Side-chain recognition between a minibinder and a barstar domain protein

The target was a barstar (barnase inhibitor) domain-containing protein from Eubacteriales, or possibly one domain of it: MKYFCTVNERKGTSYLEFYKGKWDNKTFWKSDSLLLDFDIYADFDLYKAFAAAIPGFDPHGVFEVNRSQWETVLDYASKMDTGAEMVLAEAVEWVEETLKQEGMFTILGI

The starting design was a minibinder of 80 residues: SIEEAIEIVQEEIEGISAPEDVVSDKIYQLKFERNNSSDGEKRADLQDQIEALIDIWEELAGAKMELKAILKILQELLAQ

Folding the sequences together gives this model.
């Protein structure tokens, strides 16, 4: 992956974490999480796509994301001219598997 | 020269990344402590500290983004 990385690949702490299922309110850097470098998030203006789909989205909060919200994120990103869709495409397989297994994922902010 | 300006901006970007990670690491430590406390006053105090550090982190991240925008302009000028 070019934009997302696994927890084993993590270098530092400035990441948004995609956590499988409902967050346990304790664990950070869970071994099966997917990580998005904040610089990538900012450079590709991903805030706009997340905020369009997730009420009150904030890169410092905790937000549960269901299938409908994820599809809205992708739809919004597909209409952006920043390349956001290419970034999010890397997460699609992980998210689809997570939605099948857990019904949702959680974005853990900084 | 444009090359010299690029080098300076790149060094400034690198110089921000280290303190940015120090601040974010502290934010995670405080979040863990908050989440493991049942004391309402302690939780409120930790939340205030987290919010203050988030403000600092955002200033660092914002400055880095501005420098990256400048770097992009300089690189485009060099390519002409």
């Amino acid at each position: 992956m070019k934009y997302f990385c696994t927890v084993n690949e993590r270098k530092g702490t400035s990441y948004l974490e995609f956590y499988k299922g409902k967050w346990d309110n304790k664990t950070f850097w869970k071994s099966d999480s997917l990580l998005l470098d904040f610089d990538i998030y900012a450079d590709f203006d991903l805030y706009k796509a997340f905020a369009a789909a997730i009420p009150g989205f904030d890169p410092h909060g905790v937000f549960e994301v269901n299938r409908s919200q994820w599809e809205t994120v992708l739809d919004y990103a597909s209409k952006m001219d920043t390349g956001a869709e290419m970034v999010l495409a890397e997460a699609v397989e992980w998210v689809e598997e997570t939605l099948k297994q857990e019904g949702m994922f959680t974005i853990l902010g900084i | 020269s444009i090359e010299e300006a690029i080098e300076i901006v790149q060094e400034e970007i690198e110089g921000i990344s280290a303190p940015e990670d120090v601040v974010s690491d502290k934010i995670y430590q405080l979040k863990f402590e908050r989440n493991n406390s049942s004391d309402g006053e302690k939780r409120a105090d930790l939340q205030d500290q987290i919010e203050a550090l988030i403000d600092i982190w955002e200033e660092l991240a914002g400055a880095k983004m501005e420098l990256k925008a400048i770097l992009k302009i300089l690189q485009e000028l060099l390519a002409q």

All structures and all gains or losses in binding described here were computed, and none was checked by experiment.

The site consisted mostly of loops. These supplied the target's G12, T13 and S14, a stretch bearing N25, K26 and the aromatic F28 and W29, and also H60 and the terminal I110. A helical part of the target added F38, A42 and the acidic D39 and D43.

The binder met this surface with two helices. On the first, D21, S24 and D25 gathered around target T13, while Y28 and K31 lay against target F28. On the second, I54, W57 and E58 contacted target H60, and K64 and K68 faced the acidic patch. Each edit was made on the running best, initially the starting design.

The first design changed K to A at position 31, which was predicted to weaken binding greatly. The lysine had rested on target F28 and hydrogen-bonded to the backbone of target H60 and I110. With alanine, the binder could not be placed reliably. A methyl group offers neither reach nor a hydrogen-bond donor, so the edit probably removed a tie between separate target loops.

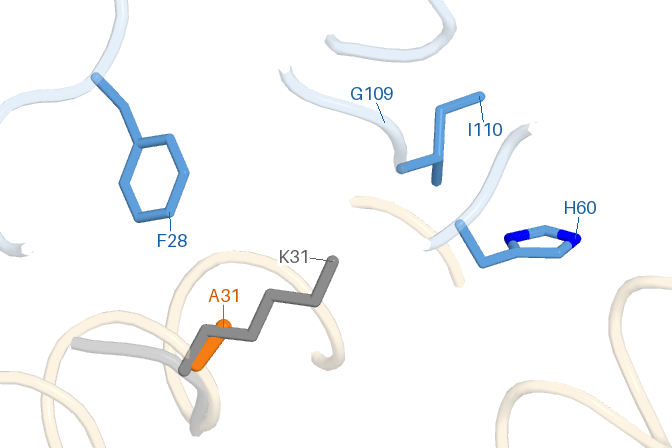
K to A at position 31, overlaid on the earlier pose, with the old side chain gray, the new one orange and target F28, H60, G109 and I110 blue. Throughout, dashed lines are the polar contacts of just the one model drawn; the discussion ignores those that don't recur across predictions.

Between the running best and a variant with D to N at position 25, neither emerged as the better predicted binder. Acid and amide alike sat against target T13 and kept a backbone hydrogen bond to it, suggesting that the charge mattered little. Binder D21 lost its hydrogen bond to target S14, and the edit was not kept.

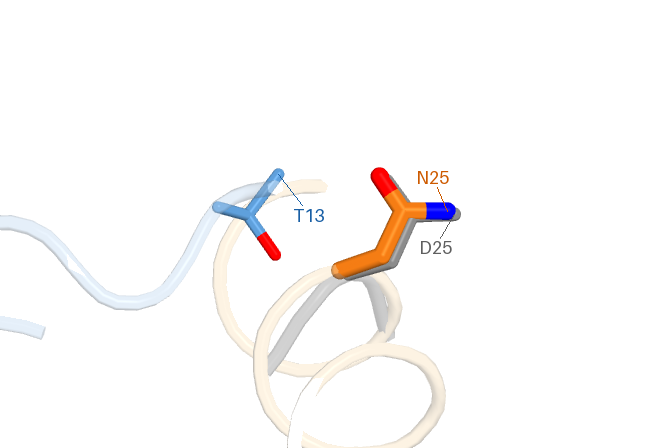
D to N at position 25, beside target T13.

With K to P at position 64, the binder was predicted to associate far less readily. The lysine had formed a salt bridge from the second helix to target D39, and the variant had no dependable bound arrangement. Proline both removes the charge and tends to break a helix, so either effect could have been responsible.

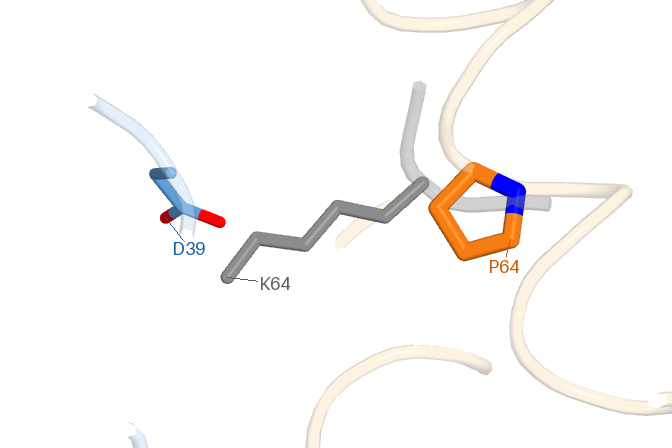
K to P at position 64, overlaid on the earlier pose near target D39.

For E to R at position 58, the computed effect on binding was strongly unfavorable. The glutamate, on the second helix, had hydrogen-bonded to target H60, and the modelled complex became uncertain without it. Arginine is longer, oppositely charged and a donor rather than an acceptor, which may have made it a poor partner for the histidine.

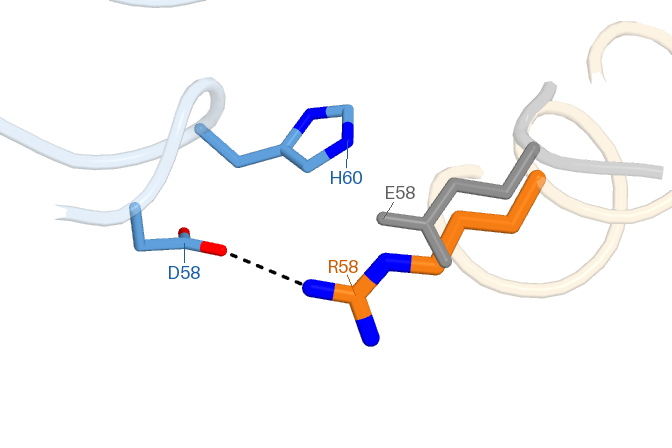
E to R at position 58, with target D58 and H60.

Changing N to Y at position 36 lowered predicted binding. The asparagine, on the first helix, had only grazed target K26, whereas the tyrosine leaned against it. Farther along the helix, however, binder D21 lost its backbone hydrogen bond to target T13, and binder S24 its packing there. The bulky ring may have gained its contact by shifting the helix.

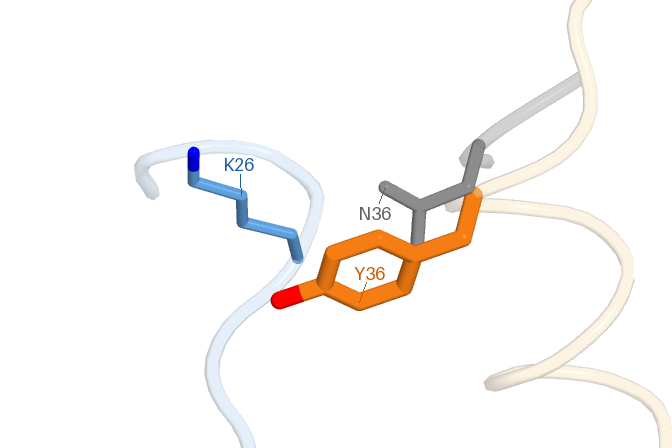
N to Y at position 36, next to target K26.

After F to K at position 32, modelled affinity rose above that of the running best. Both side chains merely brushed target K26 and F28 from the first helix, so the contacts did not explain the gain. Lysine may simply have suited a partly exposed position better than a large hydrophobic ring. This design became the running best.

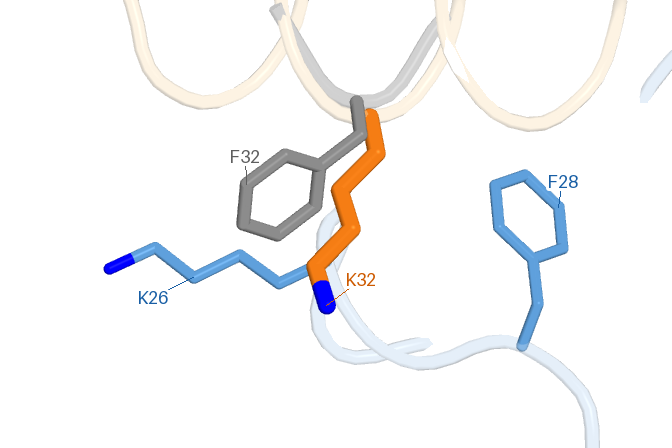
F to K at position 32, near target K26 and F28.

The edit W to F at position 57 improved predicted binding. The tryptophan had nestled against target F38, H60 and I110 and, in the running best, also hydrogen-bonded to target S14. Phenylalanine gave up that bond but kept the packing, so the smaller, wholly nonpolar ring probably fitted this largely hydrophobic spot better. It was carried forward with K32.

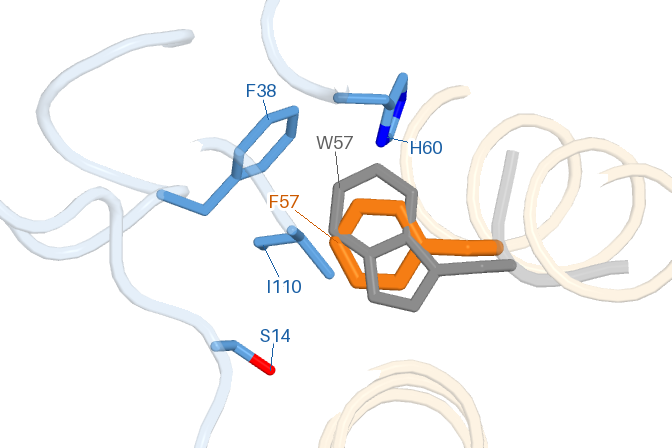
W to F at position 57, among target S14, F38, H60 and I110.

Of the running best and a variant with M to N at position 65, the prediction favored neither. The methionine had lain against target A42, while the shorter, polar asparagine found no lasting partner. Binder S24 gained a hydrogen bond to the backbone of target S14. The contact with A42 appeared dispensable, but the running best stayed as it was.

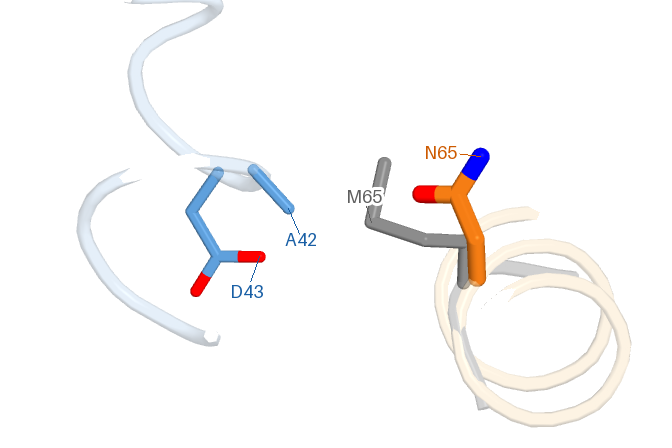
M to N at position 65, with target A42 and D43.

A design with M to S at position 65 was expected to associate about as readily as the running best. Serine also let go of target A42, while binder D21 gained a hydrogen bond to target T13. This supported the view that the position contributed little, and methionine again remained.

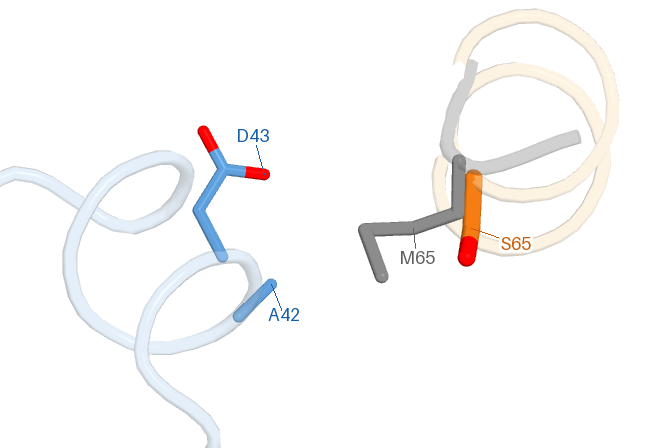
M to S at position 65, with target A42 and D43.

The edit F to Y at position 57 had a sharply unfavorable predicted effect. Phenylalanine had fitted against target F38, H60 and I110, but no trustworthy complex emerged with tyrosine. Since the larger tryptophan had been accommodated, overall bulk was an unlikely cause. More probably, the hydroxyl at the ring's tip lacked either room or a polar partner.

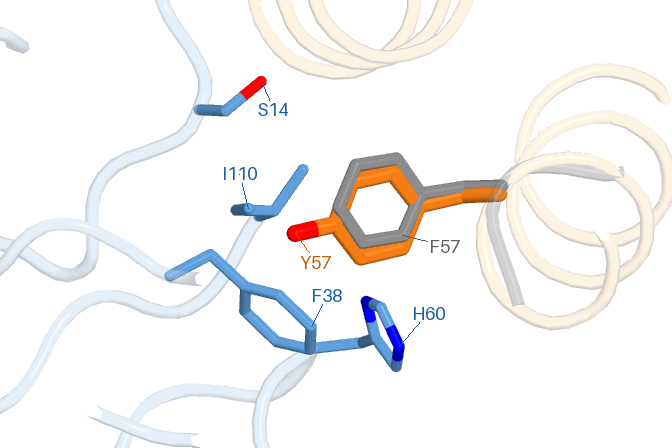
F to Y at position 57, overlaid on the earlier pose among target S14, F38, H60 and I110.

Changing D to K at position 21 lowered computed binding severely. The aspartate had fastened the first helix to target T13 and S14 through hydrogen bonds, and the lysine variant could not be positioned with confidence. A short carboxylate can accept bonds from a loop's backbone amides and hydroxyls, a role that a long, positive donor presumably could not fill.

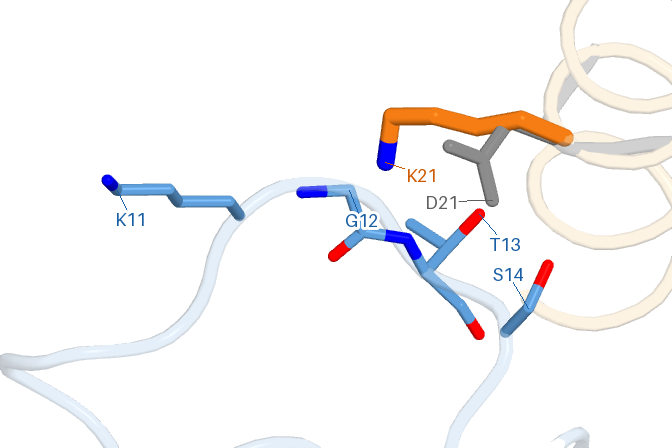
D to K at position 21, overlaid on the earlier pose beside target K11, G12, T13 and S14.

With K to Y at position 68, predicted affinity sank far below that of the running best. A salt bridge to target D43 gave way to packing against target D39. Binder D21 and Y28 also lost hydrogen bonds to the target backbone, and binder K31 came away from target F28. The charge pair may therefore have helped to seat the whole binder.

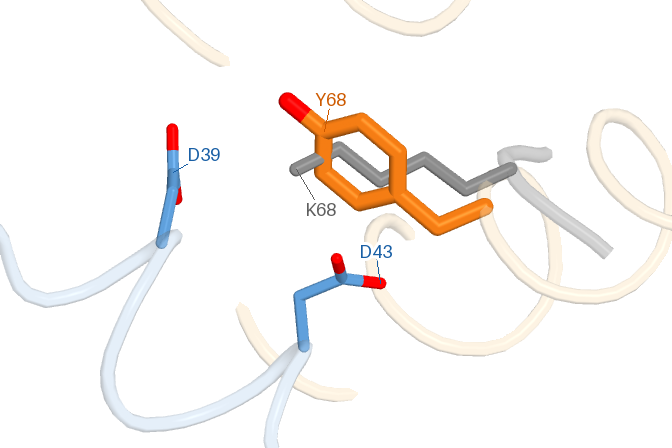
K to Y at position 68, facing target D39 and D43.

The edit Y to H at position 28 was predicted to improve binding. Histidine preserved the tyrosine's packing against target T13, F28, W29 and I110, though not its hydrogen bond to the backbone of target Y15. Binder D21 and S24 gained hydrogen bonds to target T13, while bonds from binder S24 to target S14 and from binder K31 to target G109 disappeared. The smaller ring may have let the helix settle against T13. H28 joined K32 and F57 in the running best.

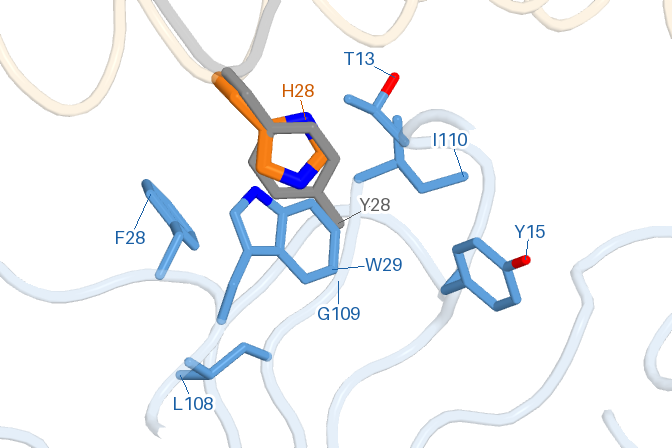
Y to H at position 28, among target T13, Y15, F28, W29 and I110.

Between this running best and a variant with H to R at position 28, there was little to choose in predicted binding. Arginine still lay against target F28, W29 and I110 and hydrogen-bonded to the backbone of target T13 and Y15, but binder D21, S24 and D25 lost some of their hold on T13. Gains and losses apparently balanced, and histidine stayed.

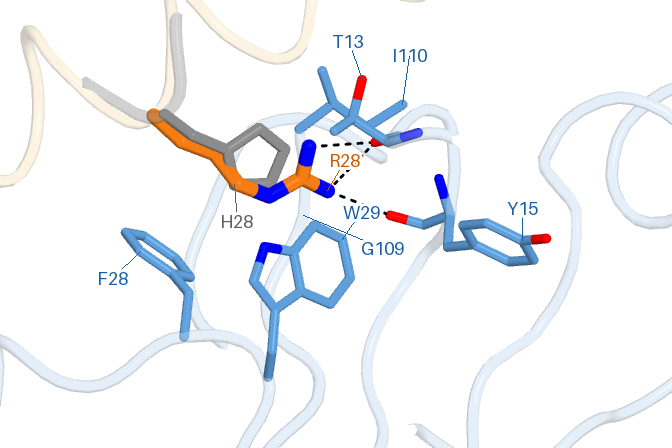
H to R at position 28, among target T13, Y15, F28, W29 and I110.

A design with H to Q at position 28 was predicted to associate less readily. Glutamine stayed against target F28 and W29 and hydrogen-bonded to W29, but no longer packed with target T13 or I110. Binder D21 and S24 also lost hydrogen bonds to T13. Tyrosine, histidine and arginine had all reached I110, so glutamine's small amide may have covered too little of this patch.

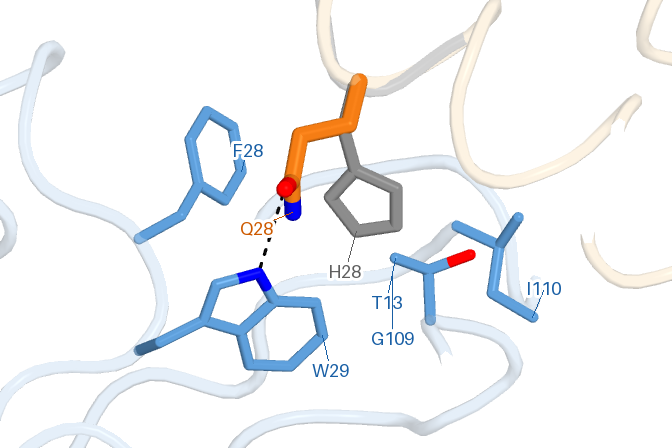
H to Q at position 28, among target T13, F28, W29 and I110.

For N to Q at position 36, the computed effect was essentially null. The asparagine's faint contact with target K26 vanished, and glutamine made no persistent contact in its place. Unlike tyrosine, the flexible amide seemed to leave the interface undisturbed. The edit was not adopted.

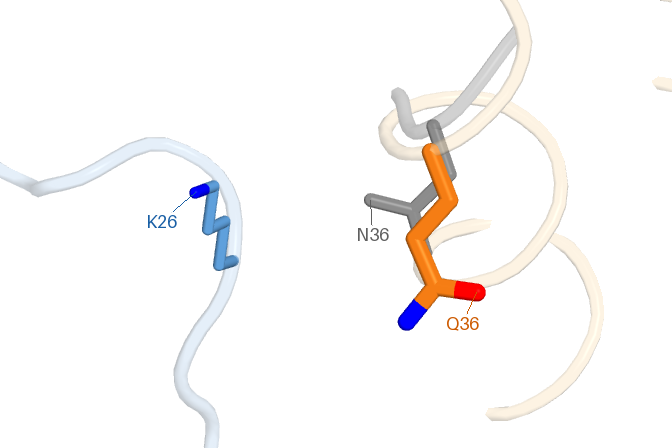
N to Q at position 36, near target K26.

Changing K to V at position 32 kept predicted binding steady. The lysine by now rested against target F28, and valine did the same, while binder K68 gained a salt bridge to target D39. The earlier gain at this position thus probably owed more to removing phenylalanine than to adding charge. Lysine was retained.

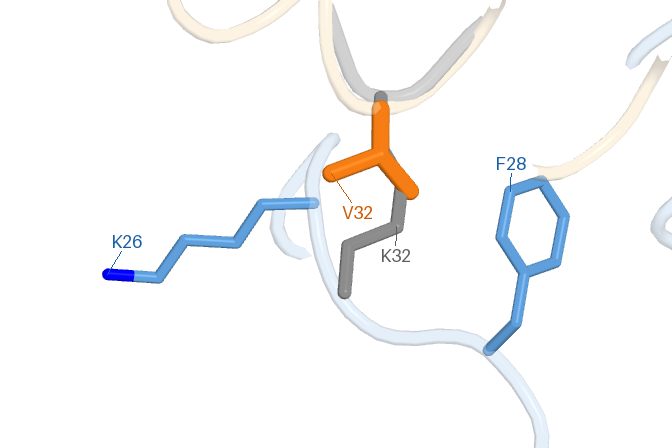
K to V at position 32, near target K26 and F28.

After K to F at position 64, modelled affinity fell far below that of the running best. Phenylalanine still touched target D39 but could not replace the lysine's salt bridge. Binder D21 lost contacts with target G12 and T13, and binder E58 came close to the like-charged target D58. Together with the proline result, this suggested that the positive charge itself mattered.

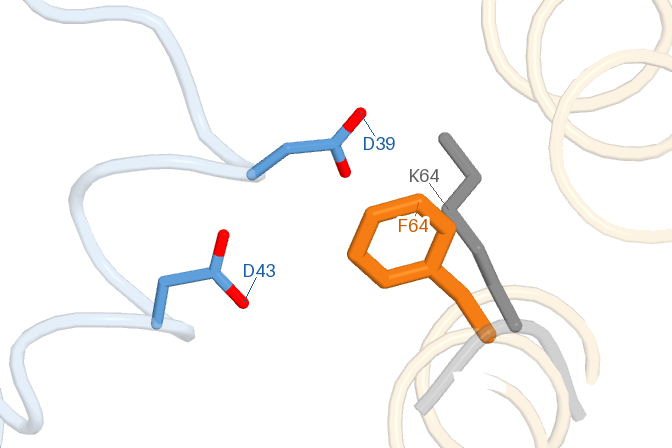
K to F at position 64, facing target D39 and D43.

The best design overall combined F to K at position 32, W to F at position 57 and Y to H at position 28. It was predicted to bind far better than the start, with a confidently modelled interface.

Its sequence was: SIEEAIEIVQEEIEGISAPEDVVSDKIHQLKKERNNSSDGEKRADLQDQIEALIDIFEELAGAKMELKAILKILQELLAQ

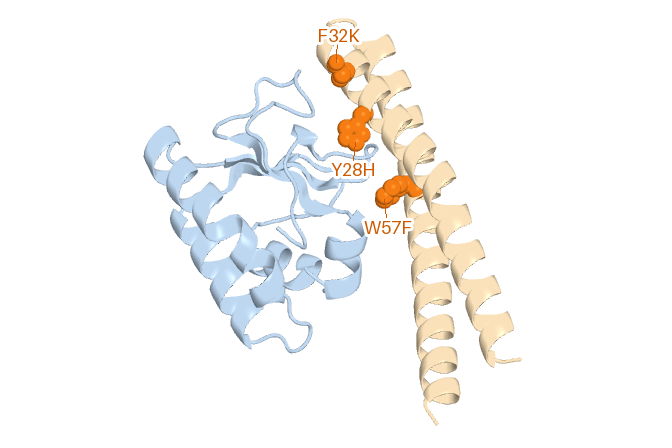
The whole final complex, with the target pale blue, the binder pale orange and the edited side chains H28, K32 and F57 as orange spheres.

On the binder's first helix, the predictions favored aspartate at position 21 to hydrogen-bond with target T13 and S14, and lysine at 31 to span target F28 and the backbone of H60 and I110. Position 28 did best with histidine or arginine, flat groups that covered target F28, W29 and I110. On the second helix, they favored phenylalanine at 57 against target F38, H60 and I110, glutamate at 58 for target H60, and lysines at 64 and 68 opposite target D39 and D43.

Binder positions 25 and 65 tolerated the neutral polar residues tried, while 32 and 36 fared better without aromatic rings. The predictions weighed against glutamine at 28, and most heavily against truncating K31, reversing the charge at 21 or 58, adding a hydroxyl to F57, or giving up either lysine facing the target's acidic patch.